# Designing a minibinder against a CBM-cenC domain

A tyrosine followed by two prolines lies in a surface loop of the target, a CBM-cenC domain-containing protein from Chloroflexota. The starting design, a 68-residue minibinder with three helices, sits against this loop.

Target sequence: MPPRRGGSWDLEEGFFAWQSPHEGFTAFVANGWRPLSKVYDPAAPPRLNENKYPPNIHSGERSQEISFDWRSGEAGILRTVEVVPGHRYVIEAWAKYMPSESGLALYLGLDLGGGDNFAAGSVTWYPWRDMTPNQWVATRETVRARGGRMTILLRTVHPLAADGGNKPGGNTMFDDVSVTDVGP

Starting binder: MTPEKRKLATKELDELIREFGRKSFNDLPRAVRKGQNLGLSPEEFKSDDPRERELHRRMVEIVEKYER

All structures and binding changes here come from a prediction model, and none is measured.

The binder's Leu13, Phe25, Gln36 and Met59 gather around that tyrosine, the target's Tyr53, while its Met1, Arg6, Thr10 and Val63 rest against the prolines, Pro54 and Pro55. Every mutation is in the binder, and each mutant is compared with its parent, the best design so far.

## Histidine in place of Arg6, glutamine in place of Asn37

Is this mutant predicted to retain less affinity than the parent?

Result: Yes, it retains less. Arg6, in the first helix, hydrogen bonds to the backbone of the target's Pro54 and Gly60. The shorter histidine bonds to Pro54 and Ile57 instead. Gln37, in the second helix, keeps the asparagine's bonds to the target's Lys52 and Glu65, while the binder's Asn26 loses its bond to Met98. Lost reach at position 6 may matter, but neither mutation is tested alone.

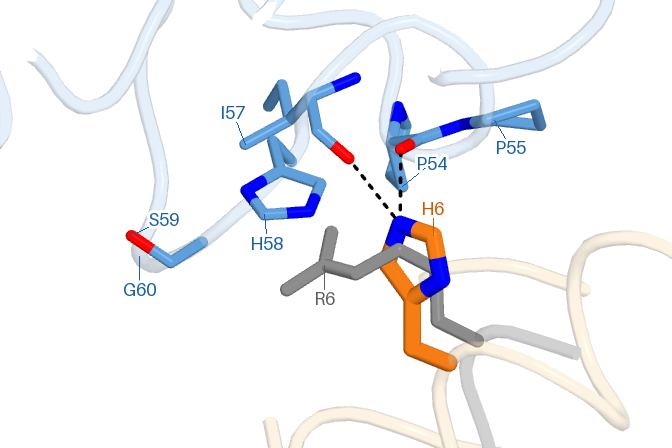
Histidine in place of Arg6 near Pro54, Ile57 and Gly60, with the old side chain gray, the new one orange and target residues blue. Throughout, dashed lines are the polar contacts of just the one model drawn; the text goes by what most predictions agree on, which may be fewer bonds.

## Arginine in place of Glu67

Weaker or stronger: what is predicted for this binder?

Result: Stronger. Glu67, in the third helix, has no lasting contact with the target. Arginine reverses the charge and forms a salt bridge with the target's Glu61. This pairing probably explains the gain, which comes even though the binder's Arg33 loses its bridge to Asp69. The mutant becomes the parent.

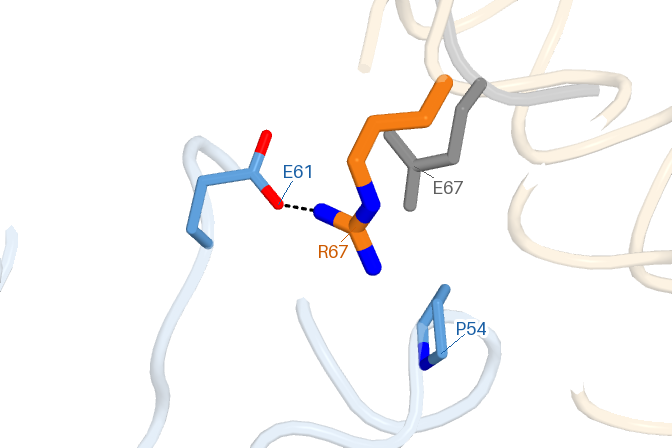
Arginine in place of Glu67, with the target's Pro54 and Glu61.

## Glutamate in place of Asn26, leucine in place of Val63

If we swap these in, is the binder expected to hold on any differently?

Result: Yes, it loses much of its hold. Asn26, in a loop, hydrogen bonds to the target's Asn171 and Met98 backbone, whereas glutamate only rests against Met98. Leu63, in the third helix, touches Pro54 as valine does. An unpaired charge beside methionine could be costly, though the bulkier leucine may contribute.

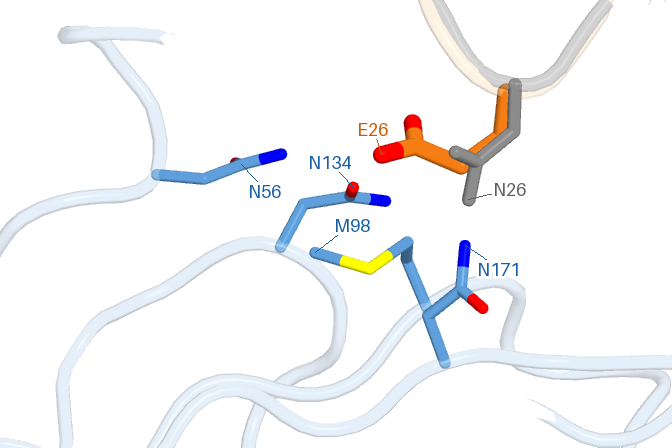
Glutamate in place of Asn26, with the target's Met98 and Asn171.

## Alanine in place of Val63

Does the modelled affinity fall below the parent's?

Result: No, it stays about the same. Alanine still touches the target's Pro54, so valine's extra methyl groups appear to add little. The parent keeps Val63.

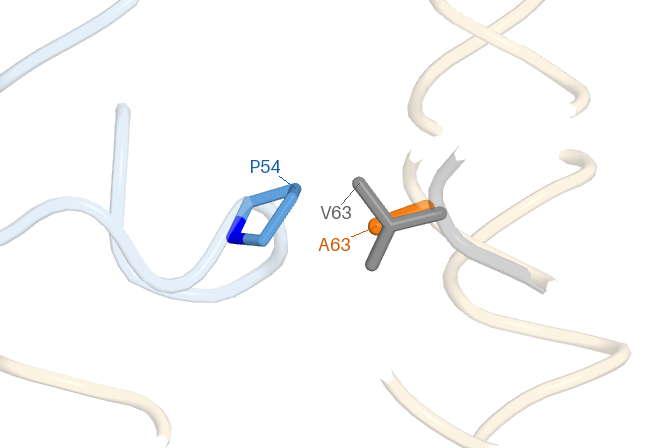
Alanine in place of Val63, beside the target's Pro54.

## Methionine in place of Arg6

Is predicted binding weaker or stronger?

Result: Much weaker. Methionine still lies against the target's Pro54, but gives up the packing on Ile57 and the hydrogen bond to Gly60. The binder's Met1 also loses a backbone bond to Glu61. Methionine is long and flexible but has no side-chain hydrogen bond donor, which this stretch of target backbone seems to need.

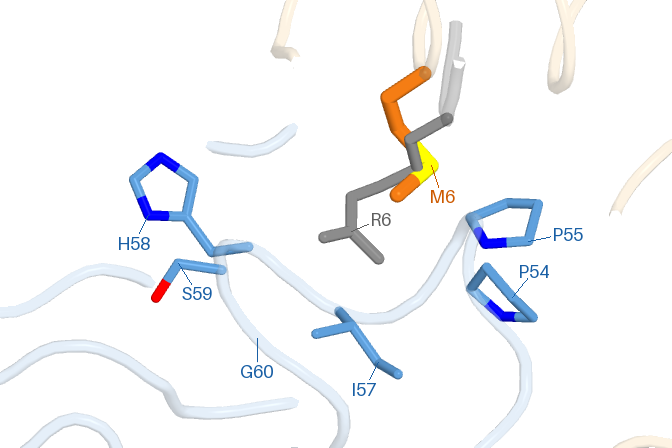
Methionine in place of Arg6, with the target's Pro54, Ile57 and Gly60.

## Glutamine in place of Ile17

Does this swap change the binder's computed hold?

Result: Yes, it loosens it. Ile17, in the first helix, only grazes the target's Tyr53, and glutamine hydrogen bonds to it. Elsewhere, the binder's Asn26 gains contact with Met98 and its Arg33 bridges to Asp69 again. These added contacts do not explain the decline. Perhaps isoleucine helps support the binder's own fold.

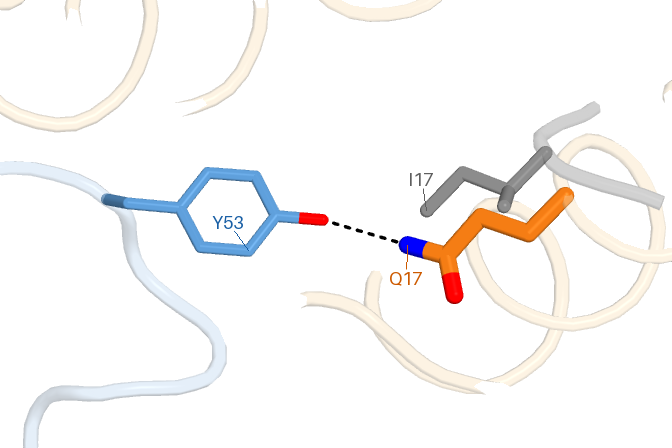
Glutamine in place of Ile17, beside the target's Tyr53.

## Methionine in place of Arg6, glutamate in place of Gln36

Should we expect less affinity than the parent has?

Result: Yes, far less. Methionine again loses the target's Ile57 and Gly60, and the binder's Met1 again lets go of Glu61. Glu36, in the second helix, lies against Tyr53 as glutamine does. Methionine alone already causes a large drop, so we learn only that glutamate does not rescue it.

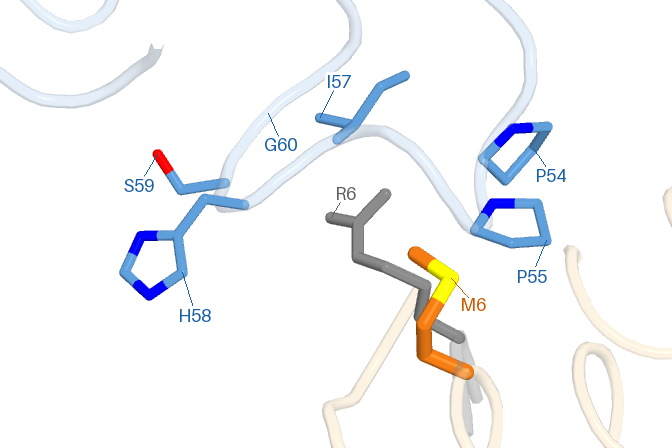
Methionine in place of Arg6 in the double mutant, with the target's Pro54, Ile57 and Gly60.

## Leucine in place of Arg6

Weaker or stronger, according to the prediction?

Result: Weaker. Leucine touches the target's Pro54 but neither reaches Ile57 nor bonds to Gly60. The penalty is smaller than with methionine, yet both suggest that nonpolar packing cannot replace arginine's polar tip.

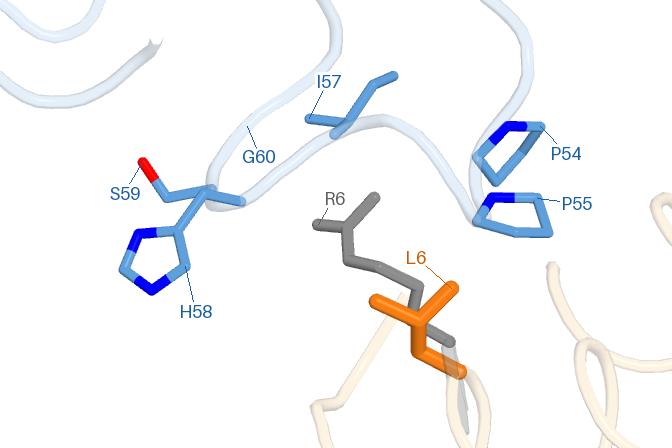
Leucine in place of Arg6, with the target's Pro54, Ile57 and Gly60.

## Arginine in place of Asn37

With this swap, does the modelled binder grip any differently?

Result: Yes, it holds on better. The backbone hydrogen bond to the target's Lys52 remains, and asparagine's hydrogen bond to Glu65 becomes a salt bridge. The longer side chain also bonds to Asn49 and lies along Asn49 and Asn51. A positive charge plausibly suits these polar and acidic strands. Arg37 joins Arg67 in the new parent.

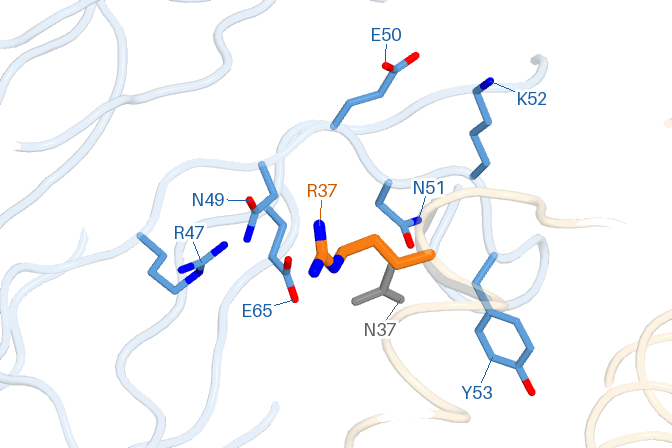
Arginine in place of Asn37, with the target's Asn49, Asn51, Lys52 and Glu65.

## Phenylalanine in place of Gln36, tyrosine in place of Arg37

Is this mutant computed to keep less affinity than its parent?

Result: Yes, much less. Phe36 stays against the target's Tyr53 and adds a backbone bond to Lys52. Tyr37 touches and hydrogen bonds to Glu65, but loses the salt bridge and the contacts with Asn49, Asn51 and Lys52. Adjacent rings may fit poorly here, although their separate effects are unknown.

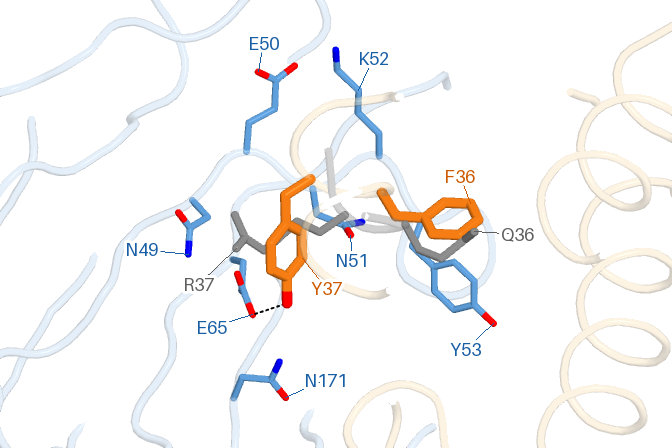
Phenylalanine in place of Gln36 and tyrosine in place of Arg37, with the target's Lys52, Tyr53 and Glu65.

## Tryptophan in place of Thr10

Does the binder come out weaker or stronger in the model?

Result: Far weaker. Thr10, in the first helix, sits against the target's Pro55, and tryptophan finds no additional partner. The contacts give no clear cause, but so large a ring may crowd a spot that accommodates threonine.

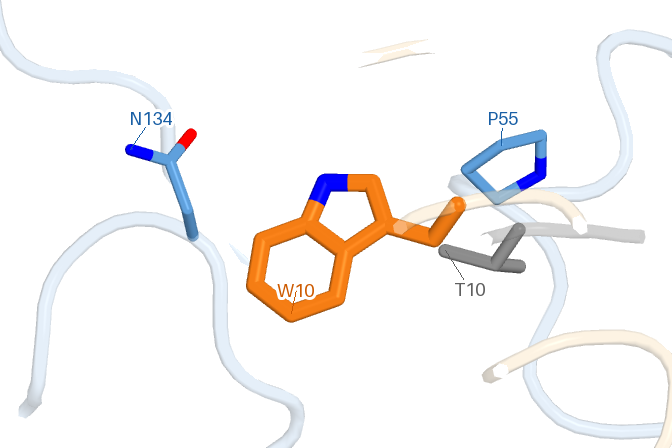
Tryptophan in place of Thr10, with the target's Pro55 and Asn134.

## Valine in place of Thr10, glutamate in place of Arg37

If both go in, does the predicted hold change?

Result: Yes, it weakens. Valine keeps the contact with the target's Pro55. Glu37 retains the backbone bond to Lys52, but loses Asn49 and Asn51 and puts a negative charge near Glu65. Repulsion is a reasonable suspect, though this pair cannot tell us how much each mutation costs.

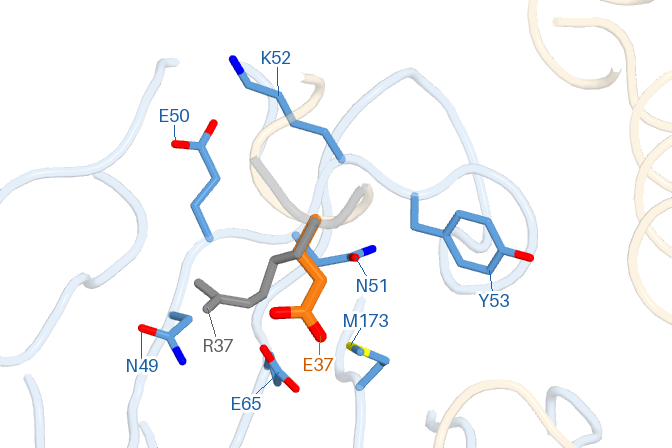
Glutamate in place of Arg37, with the target's Asn49, Asn51, Lys52 and Glu65.

## Tyrosine in place of Gln36

Is less affinity predicted for this mutant than for the parent?

Result: Yes, by a wide margin. Tyrosine keeps glutamine's contact with the target's Tyr53 and extends to Pro54. The binder's Arg37 gains packing on Glu65, but its Arg6 loses a hydrogen bond to the Pro54 backbone. The ring may nudge the binder out of position, which would fit the earlier mutant containing Phe36.

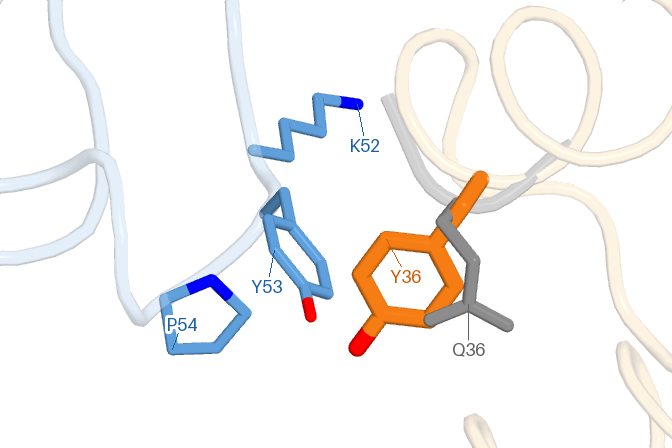
Tyrosine in place of Gln36, with the target's Lys52, Tyr53 and Pro54.

## Lysine in place of Leu13, isoleucine in place of Leu38

Weaker or stronger: where does the prediction land?

Result: Much weaker, and the model cannot place this mutant reliably. In the parent, Leu13 in the first helix covers the target's Tyr53 and Pro55, while Leu38 only brushes Lys52. A charge in that nonpolar patch is the likelier culprit, but the mutations come together and the new contacts are unknown.

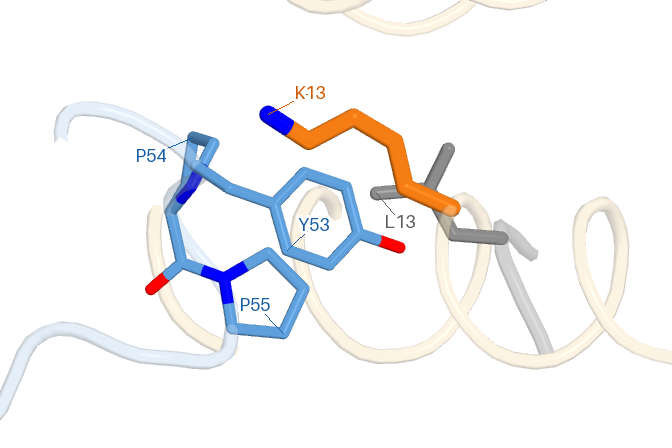
Lysine in place of Leu13, with the mutant laid onto the parent's pose beside the target's Tyr53, Pro54 and Pro55.

## Valine in place of Thr10

Is this swap alone expected to alter the binder's hold?

Result: Yes, it loses hold. Valine has nearly threonine's shape and still touches the target's Pro55, so the contacts do not show why. The missing hydroxyl may matter. Valine could therefore account for some or all of the earlier decline with Glu37.

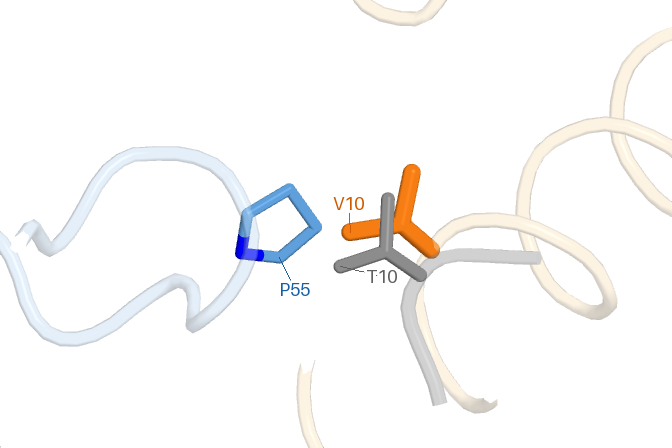
Valine in place of Thr10, beside the target's Pro55.

## Threonine in place of Arg37

Does this mutant retain less predicted affinity?

Result: No, it retains about the same. Threonine keeps the target's Asn51 and the backbone bond to Lys52, but gives up Asn49 and the Glu65 salt bridge. The binder's Arg6 also loses its bond to Pro54. The contacts leave this tolerance unexplained, but the salt bridge appears dispensable. Arg37 stays in the parent.

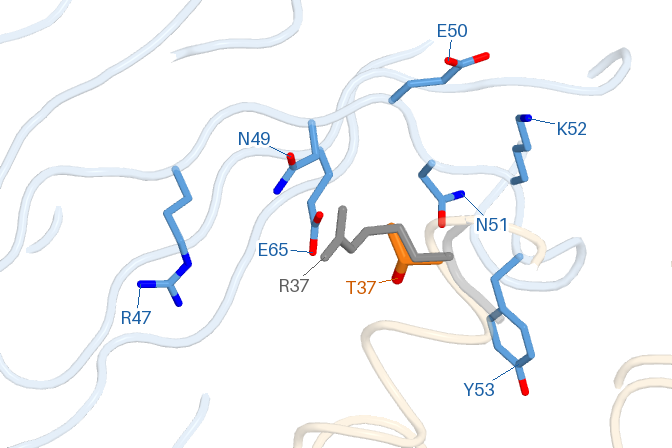
Threonine in place of Arg37, with the target's Asn49, Asn51, Lys52 and Glu65.

## Aspartate in place of Arg37

Is computed binding weaker or stronger?

Result: Far weaker. Aspartate keeps only the backbone bond to the target's Lys52 and brings its negative charge close to Glu65. Since neutral threonine does without the salt bridge, repulsion probably explains more of this drop than the missing bridge does.

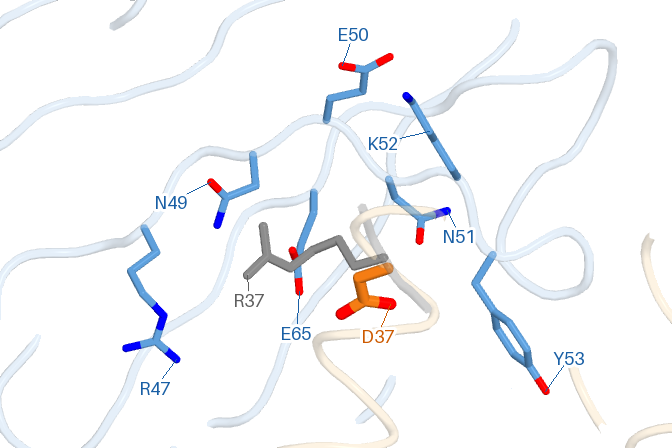
Aspartate in place of Arg37, with the target's Asn49, Lys52 and Glu65.

## Valine in place of Asn26, leucine in place of Gln36

If we swap these in, is the binder predicted to hold on differently?

Result: Yes, it holds on better. Valine trades a hydrogen bond to the target's Asn171 for packing against Met98, Ser100 and Asn171. Leucine offers Tyr53 a nonpolar surface without the bulk of a ring, and the binder's Arg37 gains contact with Glu50. Better packing is a plausible cause, though neither mutation can be credited alone. Both are carried forward.

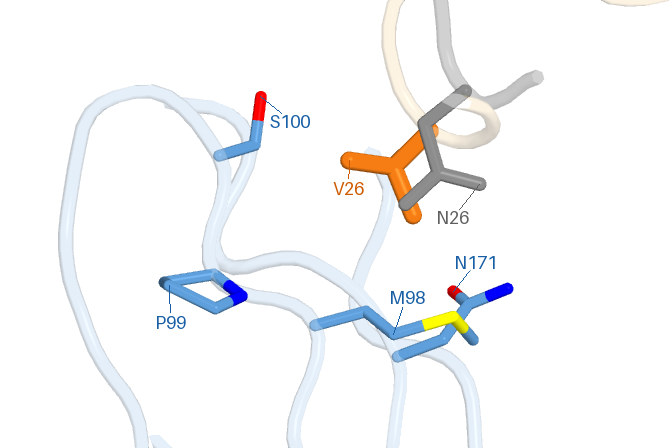
Valine in place of Asn26, with the target's Met98, Ser100 and Asn171.

## What this target wants from a binder

The best design carries Val26, Leu36, Arg37 and Arg67. It is predicted to bind far better than the starting design, with a confidently modelled interface.

Final binder: MTPEKRKLATKELDELIREFGRKSFVDLPRAVRKGLRLGLSPEEFKSDDPRERELHRRMVEIVEKYRR

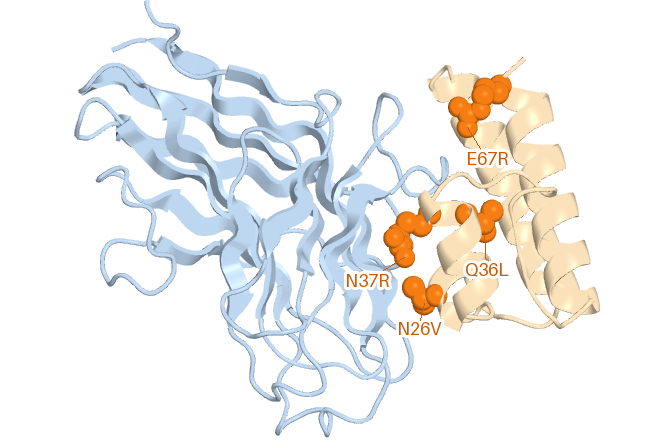
The final complex, with the target pale blue, the binder pale orange and the side chains that differ from the start as orange spheres.

The predictions favor a mostly nonpolar cover over the target's Tyr53, Pro54 and Pro55, supplied by the binder's Leu13, Phe25, Leu36, Met59 and Val63. They prefer threonine at position 10 and isoleucine at 17, and accept alanine at 63. Leu36 is favored together with Val26, which packs beside the target's Met98.

Around this center they favor arginines. The binder's Arg6 reaches the target backbone at Pro54 and Gly60, Arg67 pairs with Glu61, and Arg37 pairs with Glu65, although threonine does about as well at 37. Arg30 and Arg33 bridge to the target's Asp69 in the final model, but are never varied.

The predictions argue against nonpolar replacements for Arg6, a negative charge at 37, and aromatic rings at 10 or 36. Lysine at 13 and glutamate at 26 also look risky, though each appears only alongside another mutation.